Engineer: A phenylalanine on one helix sits at the heart of our site on SARED1, a protein from Symbiodinium. The binder is a nanobody.

The target sequence is: MRAFAPILAGFFVQQVWATKPAVVVSGATGRTGSLVYKDLKATGQYEVRAFVRNATKAKAVLGCTSCNETEGIFVGDVSEPETLKAVMAGADTLVITTSSVPVCTGSLPFPMKKCHYPKGGEPKEVDWLGTKAQIDAFGFSGGSMATKQLLYVSTMGTTTPDNFLDKLDKGWTSFYHLQAEADVMSSGIPFTIAA

The starting nanobody is: QVQLVETGGGLVQAGGSLRLSCAASGNISNFDVMGWFRQAPGKQRELVAAIFSSGSTNYADSVKGRFTISRDNTKGSVYLQMNSLKPEDTAVYYCAALLYKSITSRYSYWGRGTQVTVSS

In silico complex, binder last:
């Protein structure tokens, strides 16, 4: 790797006149997505695009100024597939970090904590159908299929006990995650599912 | 670690029946959901049927009334009874399961698949 650095520095200077690999990070204002976005940006090696639902949160989390396409920030919603087209155009890599996120109230002890999914943010819409919409937009986005890769992040935070959400929705979150993984596996795009 | 192993696939004539079985290796039987997916060549991998730890079931419209999913929670096994088979049911059938293993992670497991071929 370091033996390639001087050679890649020479090729990197020449490749400044060629397009950097484009990487889309969805869910980029989430805990996982923001870390992925920032790490990729810090390398300087990629054209990093963020797909976010809320430009105000993007300012706070990602530190963008205008938080628009001139900074690589694309505002949209996975439930509105047409909003995915611009961010996916010509992209080489898609990193899916979108996930339904319950809103929990109070300091009640687990498992008595009160939680619900916001309207339009339920596991079916976000975890399954939203993942499918991203895969479809990425697969039809143009660019070289030889360079396309798909990373689906299935890792969950550890501050909430694992079974509470499935108990709340009786296993439906788990069901929709399996369907999202089926869509990744059958997309025809080289993929990795990160657990 | 845990591996899902499908059995019971094969060649059958249209109108016939097959029973698929899937067992988890290792000492795990408490999956939150288990199910069957299928994939024909050039097609998406699609849900066929799922069964939750509660016993509730979900079926694809194309198989309702013909296929029955069941599970044995004590063995961590899932079964698919397929009746009135059609050539359109020809696919590789995959067993899948998902488990919260601890406070730290959610794990999905997929089998390698078993071929079902329905001849006209």
């Amino acid at each position: 790797m370091r033996a390639f650095a001087p050679i890649l520095a020479g090729f990197f200077v020449q490749q400044v006149w060629a397009t950097k690999p484009a990487v889309v990070v969805s869910g980029a204002t989430g805990r996982t997505g923001s870390l992925v976005y920032k790490d990729l940006k810090a390398t300087g090696q990629y054209e990093v695009r963020a797909f976010v639902r809320n430009a105000t949160k993007a300012k706070a989390v990602l530190g963008c100024t205008s938080c628009n396409e001139t900074e690589g920030i694309f505002v949209g919603d996975v439930s509105e597939p047409e909003t995915l087209k611009a961010v996916m155009a010509g992209a080489d890599t898609l990193v899916i970090t979108t996930s339904s996120v319950p809103v929990c109230t109070g300091s009640l002890p687990f498992p008595m904590k009160k939680c619900h999914y916001p309207k339009g943010g339920e596991p079916k819409e976000v975890d399954w159908l939203g993942t499918k919409a991203q895969i479809d937009a990425f697969g039809f986005s143009g660019g070289s299929m030889a360079t396309k890769q798909l990373l689906y992040v299935s890792t969950m935070g550890t501050t909430t006990p694992d079974n509470f959400l499935d108990k709340l929705d009786k296993g439906w979150t788990s069901f929709y995650h399996l369907q999202a993984e089926a869509d990744v596996m059958s997309s025809g795009i080289p993929f990795t599912i990160a657990a | 670690q845990v591996q899902l192993v499908e059995t019971g696939g094969g060649l059958v004539q249209a109108g016939g029946s097959l029973r698929l079985s899937c067992a988890a290796s290792g000492n795990i039987s408490n999956f939150d959901v288990m199910g069957w997916f299928r994939q024909a060549p050039g097609k998406q991998r699609e849900l066929v049927a799922a069964i939750f730890s509660s016993g509730s079931t979900n079926y694809a419209d194309s198989v309702k009334g013909r296929f029955t999913i069941s599970r044995d929670n004590t063995k961590g096994s899932v079964y698919l009874q397929m009746n009135s088979l059609k050539p359109e049911d020809t696919a590789v059938y995959y067993c899948a399961a998902l488990l919260y293993k601890s406070i730290t992670s959610r794990y999905s497991y997929w089998g390698r698949g078993t071929q079902v071929t329905v001849s006209s």

Analyst: That is the target's Phe175, initially surrounded by the binder's Leu47, Ala50, Phe52 and Asn58. All structures and outcomes here are computed, with no laboratory measurement behind them. Numbering is sequential, not an antibody scheme, and every residue we discuss above 120 is the target's. Each trial is compared with the template, the best design so far.

Engineer: Does D32S/L98P, in CDR1 and CDR3, reduce affinity?

Analyst: Yes, predicted affinity falls. Asp32 sits near the like-charged Asp166, while Leu98 rests against Ser174 and Leu178. After the swaps the nanobody docks differently, with both new residues meeting Asp136. Proline may distort CDR3, though either swap could be responsible.

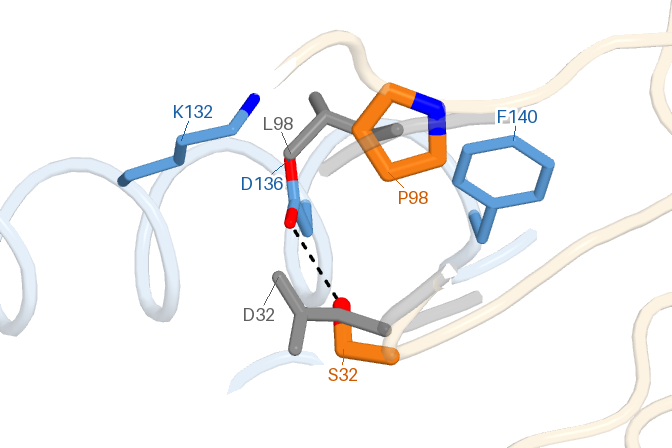
L98P and D32S near target Lys132, Asp136 and Phe140, with the old binder laid onto the new pose, old side chains gray, new ones orange and target residues blue. Each close-up shows one of several predicted models, with close polar atoms joined by dashes; the discussion ignores those that don't recur across predictions.

Engineer: Would S102D/R106I, both in CDR3, strengthen the grip?

Analyst: No, the predicted grip is far weaker, and no reliable complex emerges. Ser102's backbone hydrogen-bonds to Asp162, so aspartate there might be repelled. Arg106 hydrogen-bonds to His177 and the Ser154 backbone, which isoleucine's side chain cannot do.

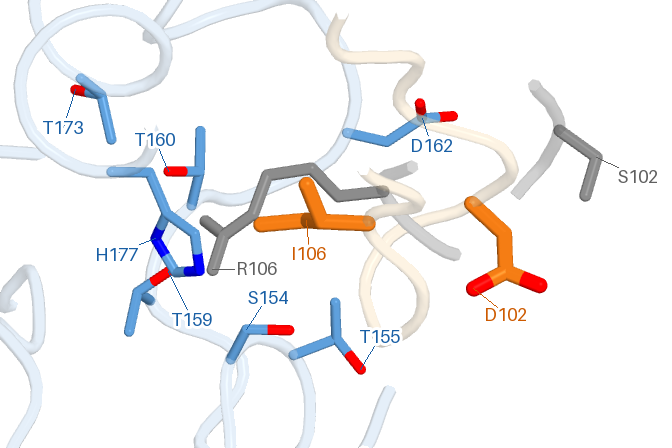
R106I and S102D with target Ser154, Asp162 and His177.

Engineer: Should I prioritize N58F/L98Y?

Analyst: Yes, predicted binding rises, making this the template. In CDR2, Phe58 touches Phe175 as asparagine did. Tyr98 keeps leucine's contacts and also lies against His177 and hydrogen-bonds to it, while Arg106 lets go of that histidine. Tyrosine's reach and polar tip may explain the gain.

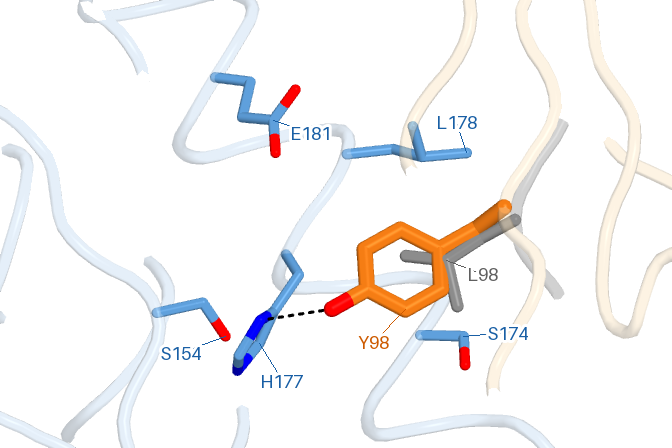
L98Y with target Ser174, His177, Leu178 and Glu181.

Engineer: If we introduce F52Y/R106Y, should we expect improvement?

Analyst: No, expect a steep decline, with no dependable docking. Phe52 in CDR2 nestles against Gly171, Trp172 and Phe175, and Arg106 now leans on Met156. An added hydroxyl might crowd the first spot, or a stiff ring might fit the second poorly.

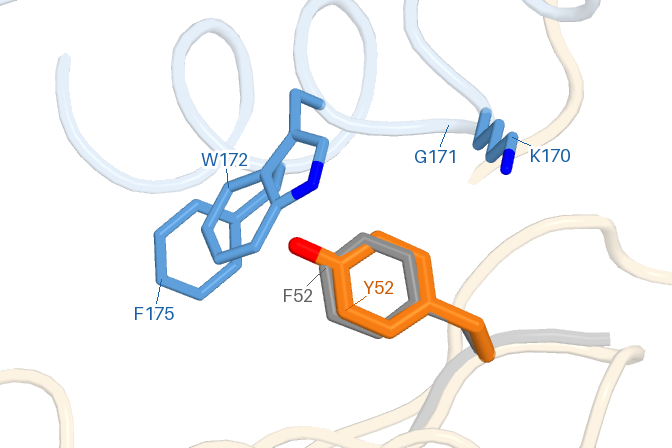
F52Y laid onto the earlier pose, with target Lys170, Gly171, Trp172 and Phe175.

Engineer: Does F52N/Y98S reduce affinity?

Analyst: No, predicted affinity is about steady, and the template stays. Asn52 trades the aromatic contacts for a hydrogen bond to the Lys170 backbone. Ser98 keeps only Leu178, but Arg106 regains its bond to His177 and touches Ser174. Those replacements may offset the losses.

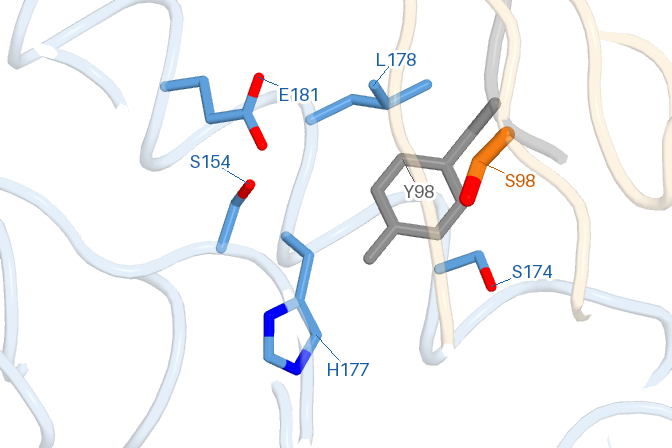
Y98S with target Ser174, His177 and Leu178.

Engineer: Would F58N/Y100F strengthen the grip?

Analyst: Yes, it strengthens predicted binding and becomes the template. The restored Asn58 still touches Phe175, so a ring there looks unnecessary. In CDR3, Tyr100 lies against Asp166, whereas Phe100 meets Met156, Lys170 and Thr173. Shedding the hydroxyl may let the ring settle on greasier surface.

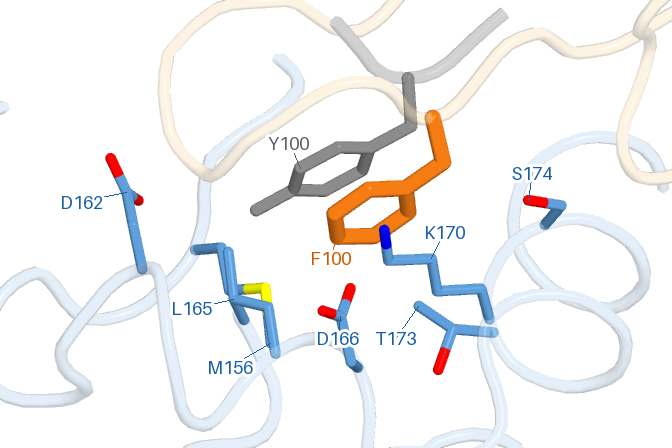
Y100F with target Met156, Asp166, Lys170 and Thr173.

Engineer: Should I prioritize T104G/R106Y, both in CDR3?

Analyst: No, predicted binding falls sharply, leaving no trustworthy arrangement. Thr104 has no lasting target contact, though glycine could loosen the loop. In this template Arg106 hydrogen-bonds to the backbone of Ser154 and Thr155 and touches Met156, a job tyrosine probably cannot copy.

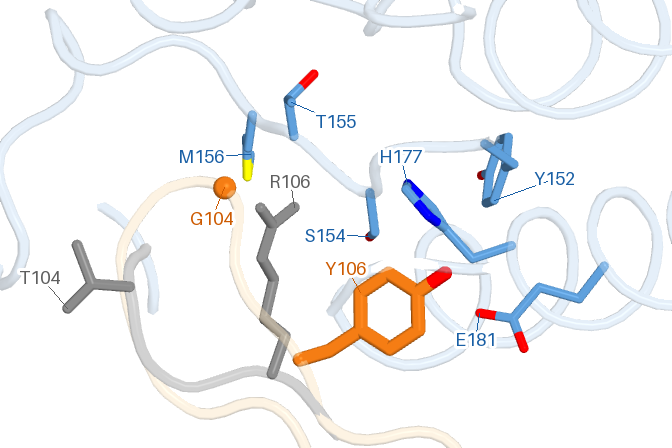
R106Y and T104G laid onto the earlier pose, with target Ser154, Thr155 and Met156.

Engineer: With S105E/R106Y, should we expect improvement?

Analyst: No, expect another large decline and an unresolved complex. Ser105 has no consistent partner, but glutamate adds negative charge near an acidic site. Tyr106 has now accompanied collapse with three different partners, making it the likely cause, although it never appears alone.

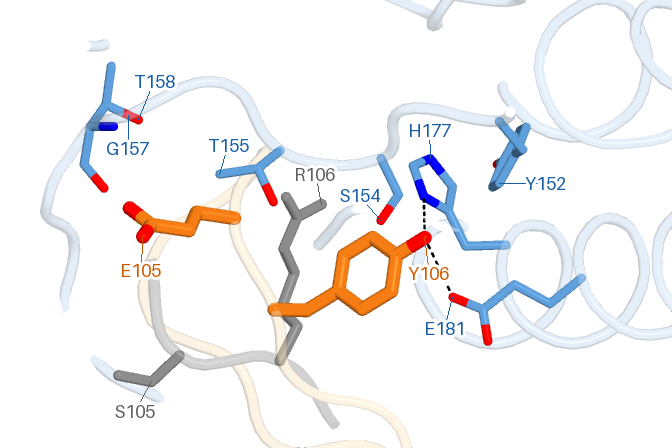
R106Y and S105E with target Ser154, Thr155 and Glu181.

Engineer: Does F52N/I103L reduce affinity?

Analyst: Yes, predicted affinity decreases. Asn52 again bonds to the Lys170 backbone, keeping Trp172 but losing Gly171 and Phe175. In CDR3, Ile103 contacts Thr160 and Leu165, while leucine shifts to Pro161 and Asn163, and Phe100 loses Lys170 and Thr173. Since F52N was tolerated in another pairing, the altered branching at 103 may matter, but the template differs too.

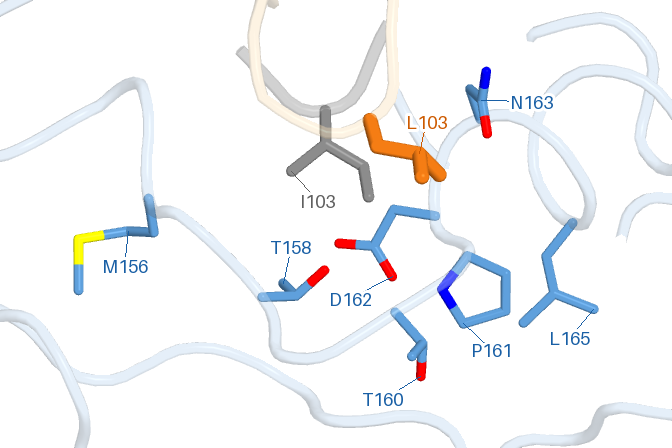
I103L with target Thr160, Pro161, Asn163 and Leu165.

Engineer: Would A50N/I103F strengthen the grip?

Analyst: No, the modelled grip weakens greatly, with no convincing placement. Ala50 in CDR2 sits against Phe175, where a larger polar group may not fit. Phenylalanine could also be too bulky for Ile103's spot by Thr160 and Leu165.

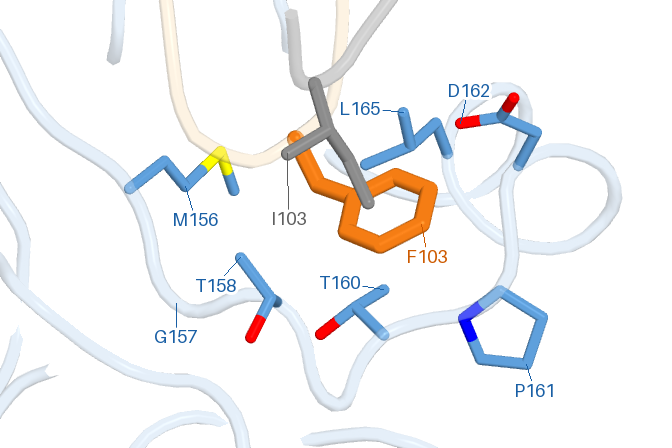
I103F laid onto the earlier pose, with target Thr160, Asp162 and Leu165.

Engineer: Should I prioritize V33T/S108Y?

Analyst: No, predicted binding drops a long way, and the docking becomes uncertain. Val33 in CDR1 contacts Gly171, Ser174 and Phe175, and threonine would put a hydroxyl into that packing. Ser108 in CDR3 hydrogen-bonds to Glu181, a short link that tyrosine may overshoot.

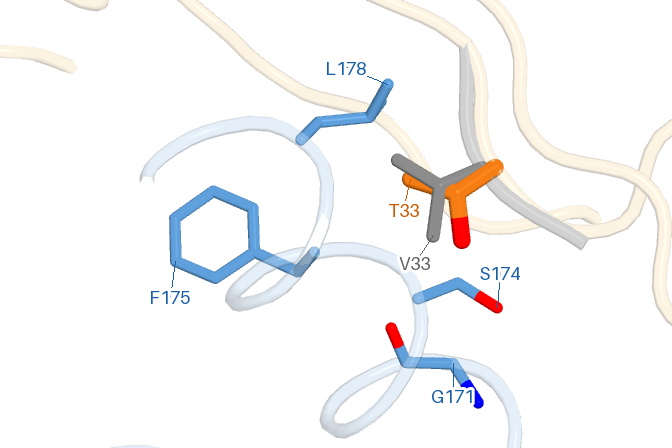
V33T laid onto the earlier pose, with target Gly171, Ser174, Phe175 and Leu178.

Engineer: If we introduce A50W/S108H, should we expect improvement?

Analyst: No, expect a severe decline, again without a credible complex. Both swaps put rings where small residues meet the target, Ala50 at Phe175 and Ser108 at Glu181. Crowding would fit every swap at these positions, though none is isolated.

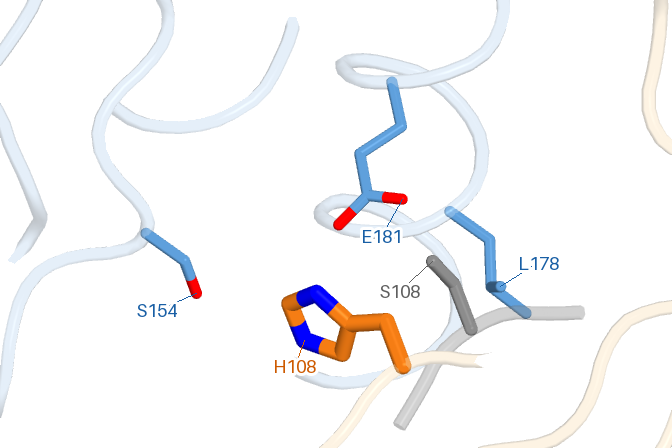
S108H with target Ser154, Leu178 and Glu181.

Engineer: Does Y98R/Y107S, in CDR3, reduce affinity?

Analyst: No, predicted affinity increases, and this becomes the template. Arg98 keeps tyrosine's contacts with Ser174, His177 and Leu178 and adds a salt bridge to Glu181. Position 107 has no steady partner before or after. Asp32 gains a hydrogen bond to Ser174, though it nears Asp166 again, while Phe100 and Ile103 lose contacts. The salt bridge is the likeliest benefit, but Ser107 could help indirectly.

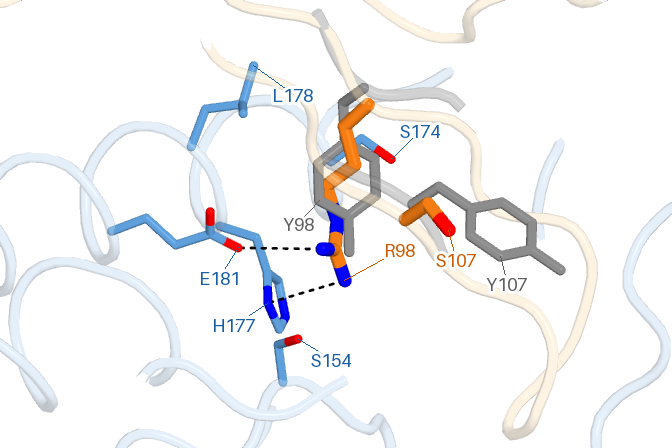
Y98R and Y107S with target Ser174, His177, Leu178 and Glu181.

Engineer: Would R98Q/F100I strengthen the grip?

Analyst: No, it weakens the predicted grip. Gln98 hydrogen-bonds to Ser174 and still touches Leu178, but gives up His177 and the salt bridge. Phe100, now against Leu165, gives way to an isoleucine against Asn163, and Asp32 loses its hydrogen bond. Losing the charge, the ring or both could explain it.

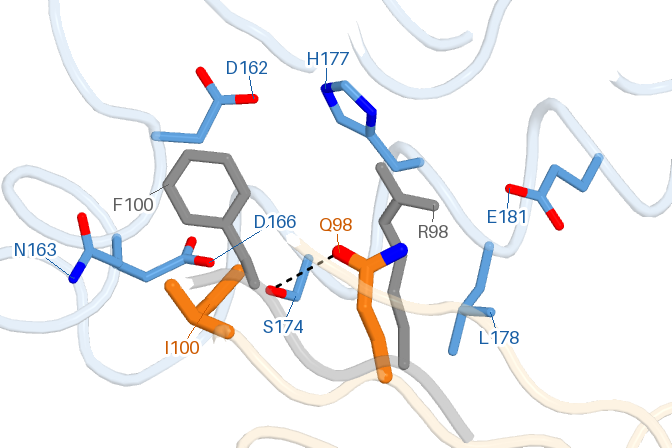
R98Q and F100I with target Asn163, Ser174, His177 and Glu181.

Engineer: Should I prioritize F100Y/R106K?

Analyst: There is no particular reason to, as predicted binding is about unchanged and the template stays. Tyr100 moves from Leu165 to Asp166 and Thr173. Lys106 gives up arginine's contact with Met156 and only grazes Ala195. The contacts don't explain why this costs so little, though lysine does preserve a flexible positive side chain.

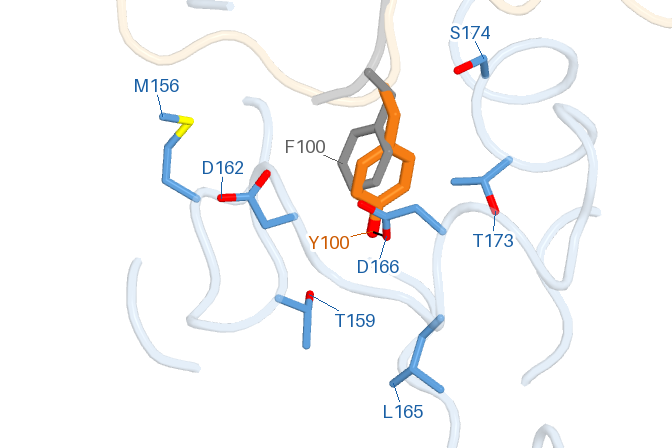
F100Y with target Leu165, Asp166 and Thr173.

Engineer: Which design comes out best overall?

Analyst: The one carrying L98R/Y100F/Y107S relative to the start. Its predicted binding is far better, and its interface is modelled with confidence.

Its sequence is: QVQLVETGGGLVQAGGSLRLSCAASGNISNFDVMGWFRQAPGKQRELVAAIFSSGSTNYADSVKGRFTISRDNTKGSVYLQMNSLKPEDTAVYYCAARLFKSITSRSSYWGRGTQVTVSS

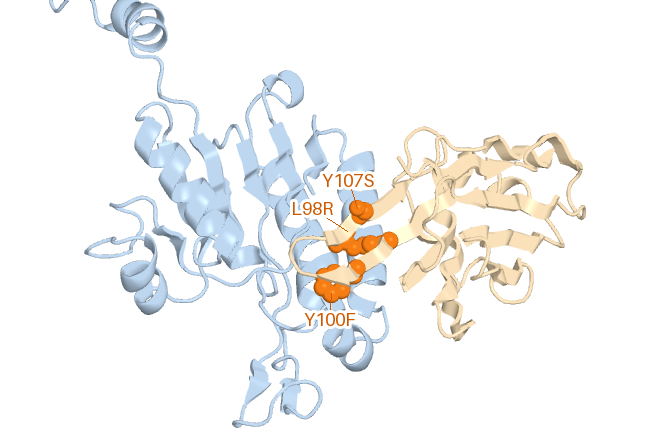
The final complex, with the target pale blue, the binder pale orange and side chains that differ from the start as orange spheres.

Engineer: So what does this target want from a binder?

Analyst: The predictions favor hydrophobic cover along the helix from Phe175 to Ser186. The binder's framework supplies much of it through Phe37, Arg45, Leu47 and Trp110, with Gln44 hydrogen-bonding to Ser186, though no trial varies these. Around Phe175, they favor keeping Val33 and a small Ala50, with Phe52 the safer choice and asparagine sufficient at 58.

In CDR3, they favor arginine at 98, long enough to lie along His177 and Leu178 and pair with Glu181. They also favor an aromatic ring at 100, isoleucine at 103, arginine or lysine at 106, and a small hydrogen-bonding serine at 108.

They discourage proline at 98, larger residues at 50 or 108, tyrosine or isoleucine at 106, and added acidic residues at 102 or 105. Every trial pairs two swaps, so each preference is an inference, with the repeated warning about tyrosine at 106 the best supported.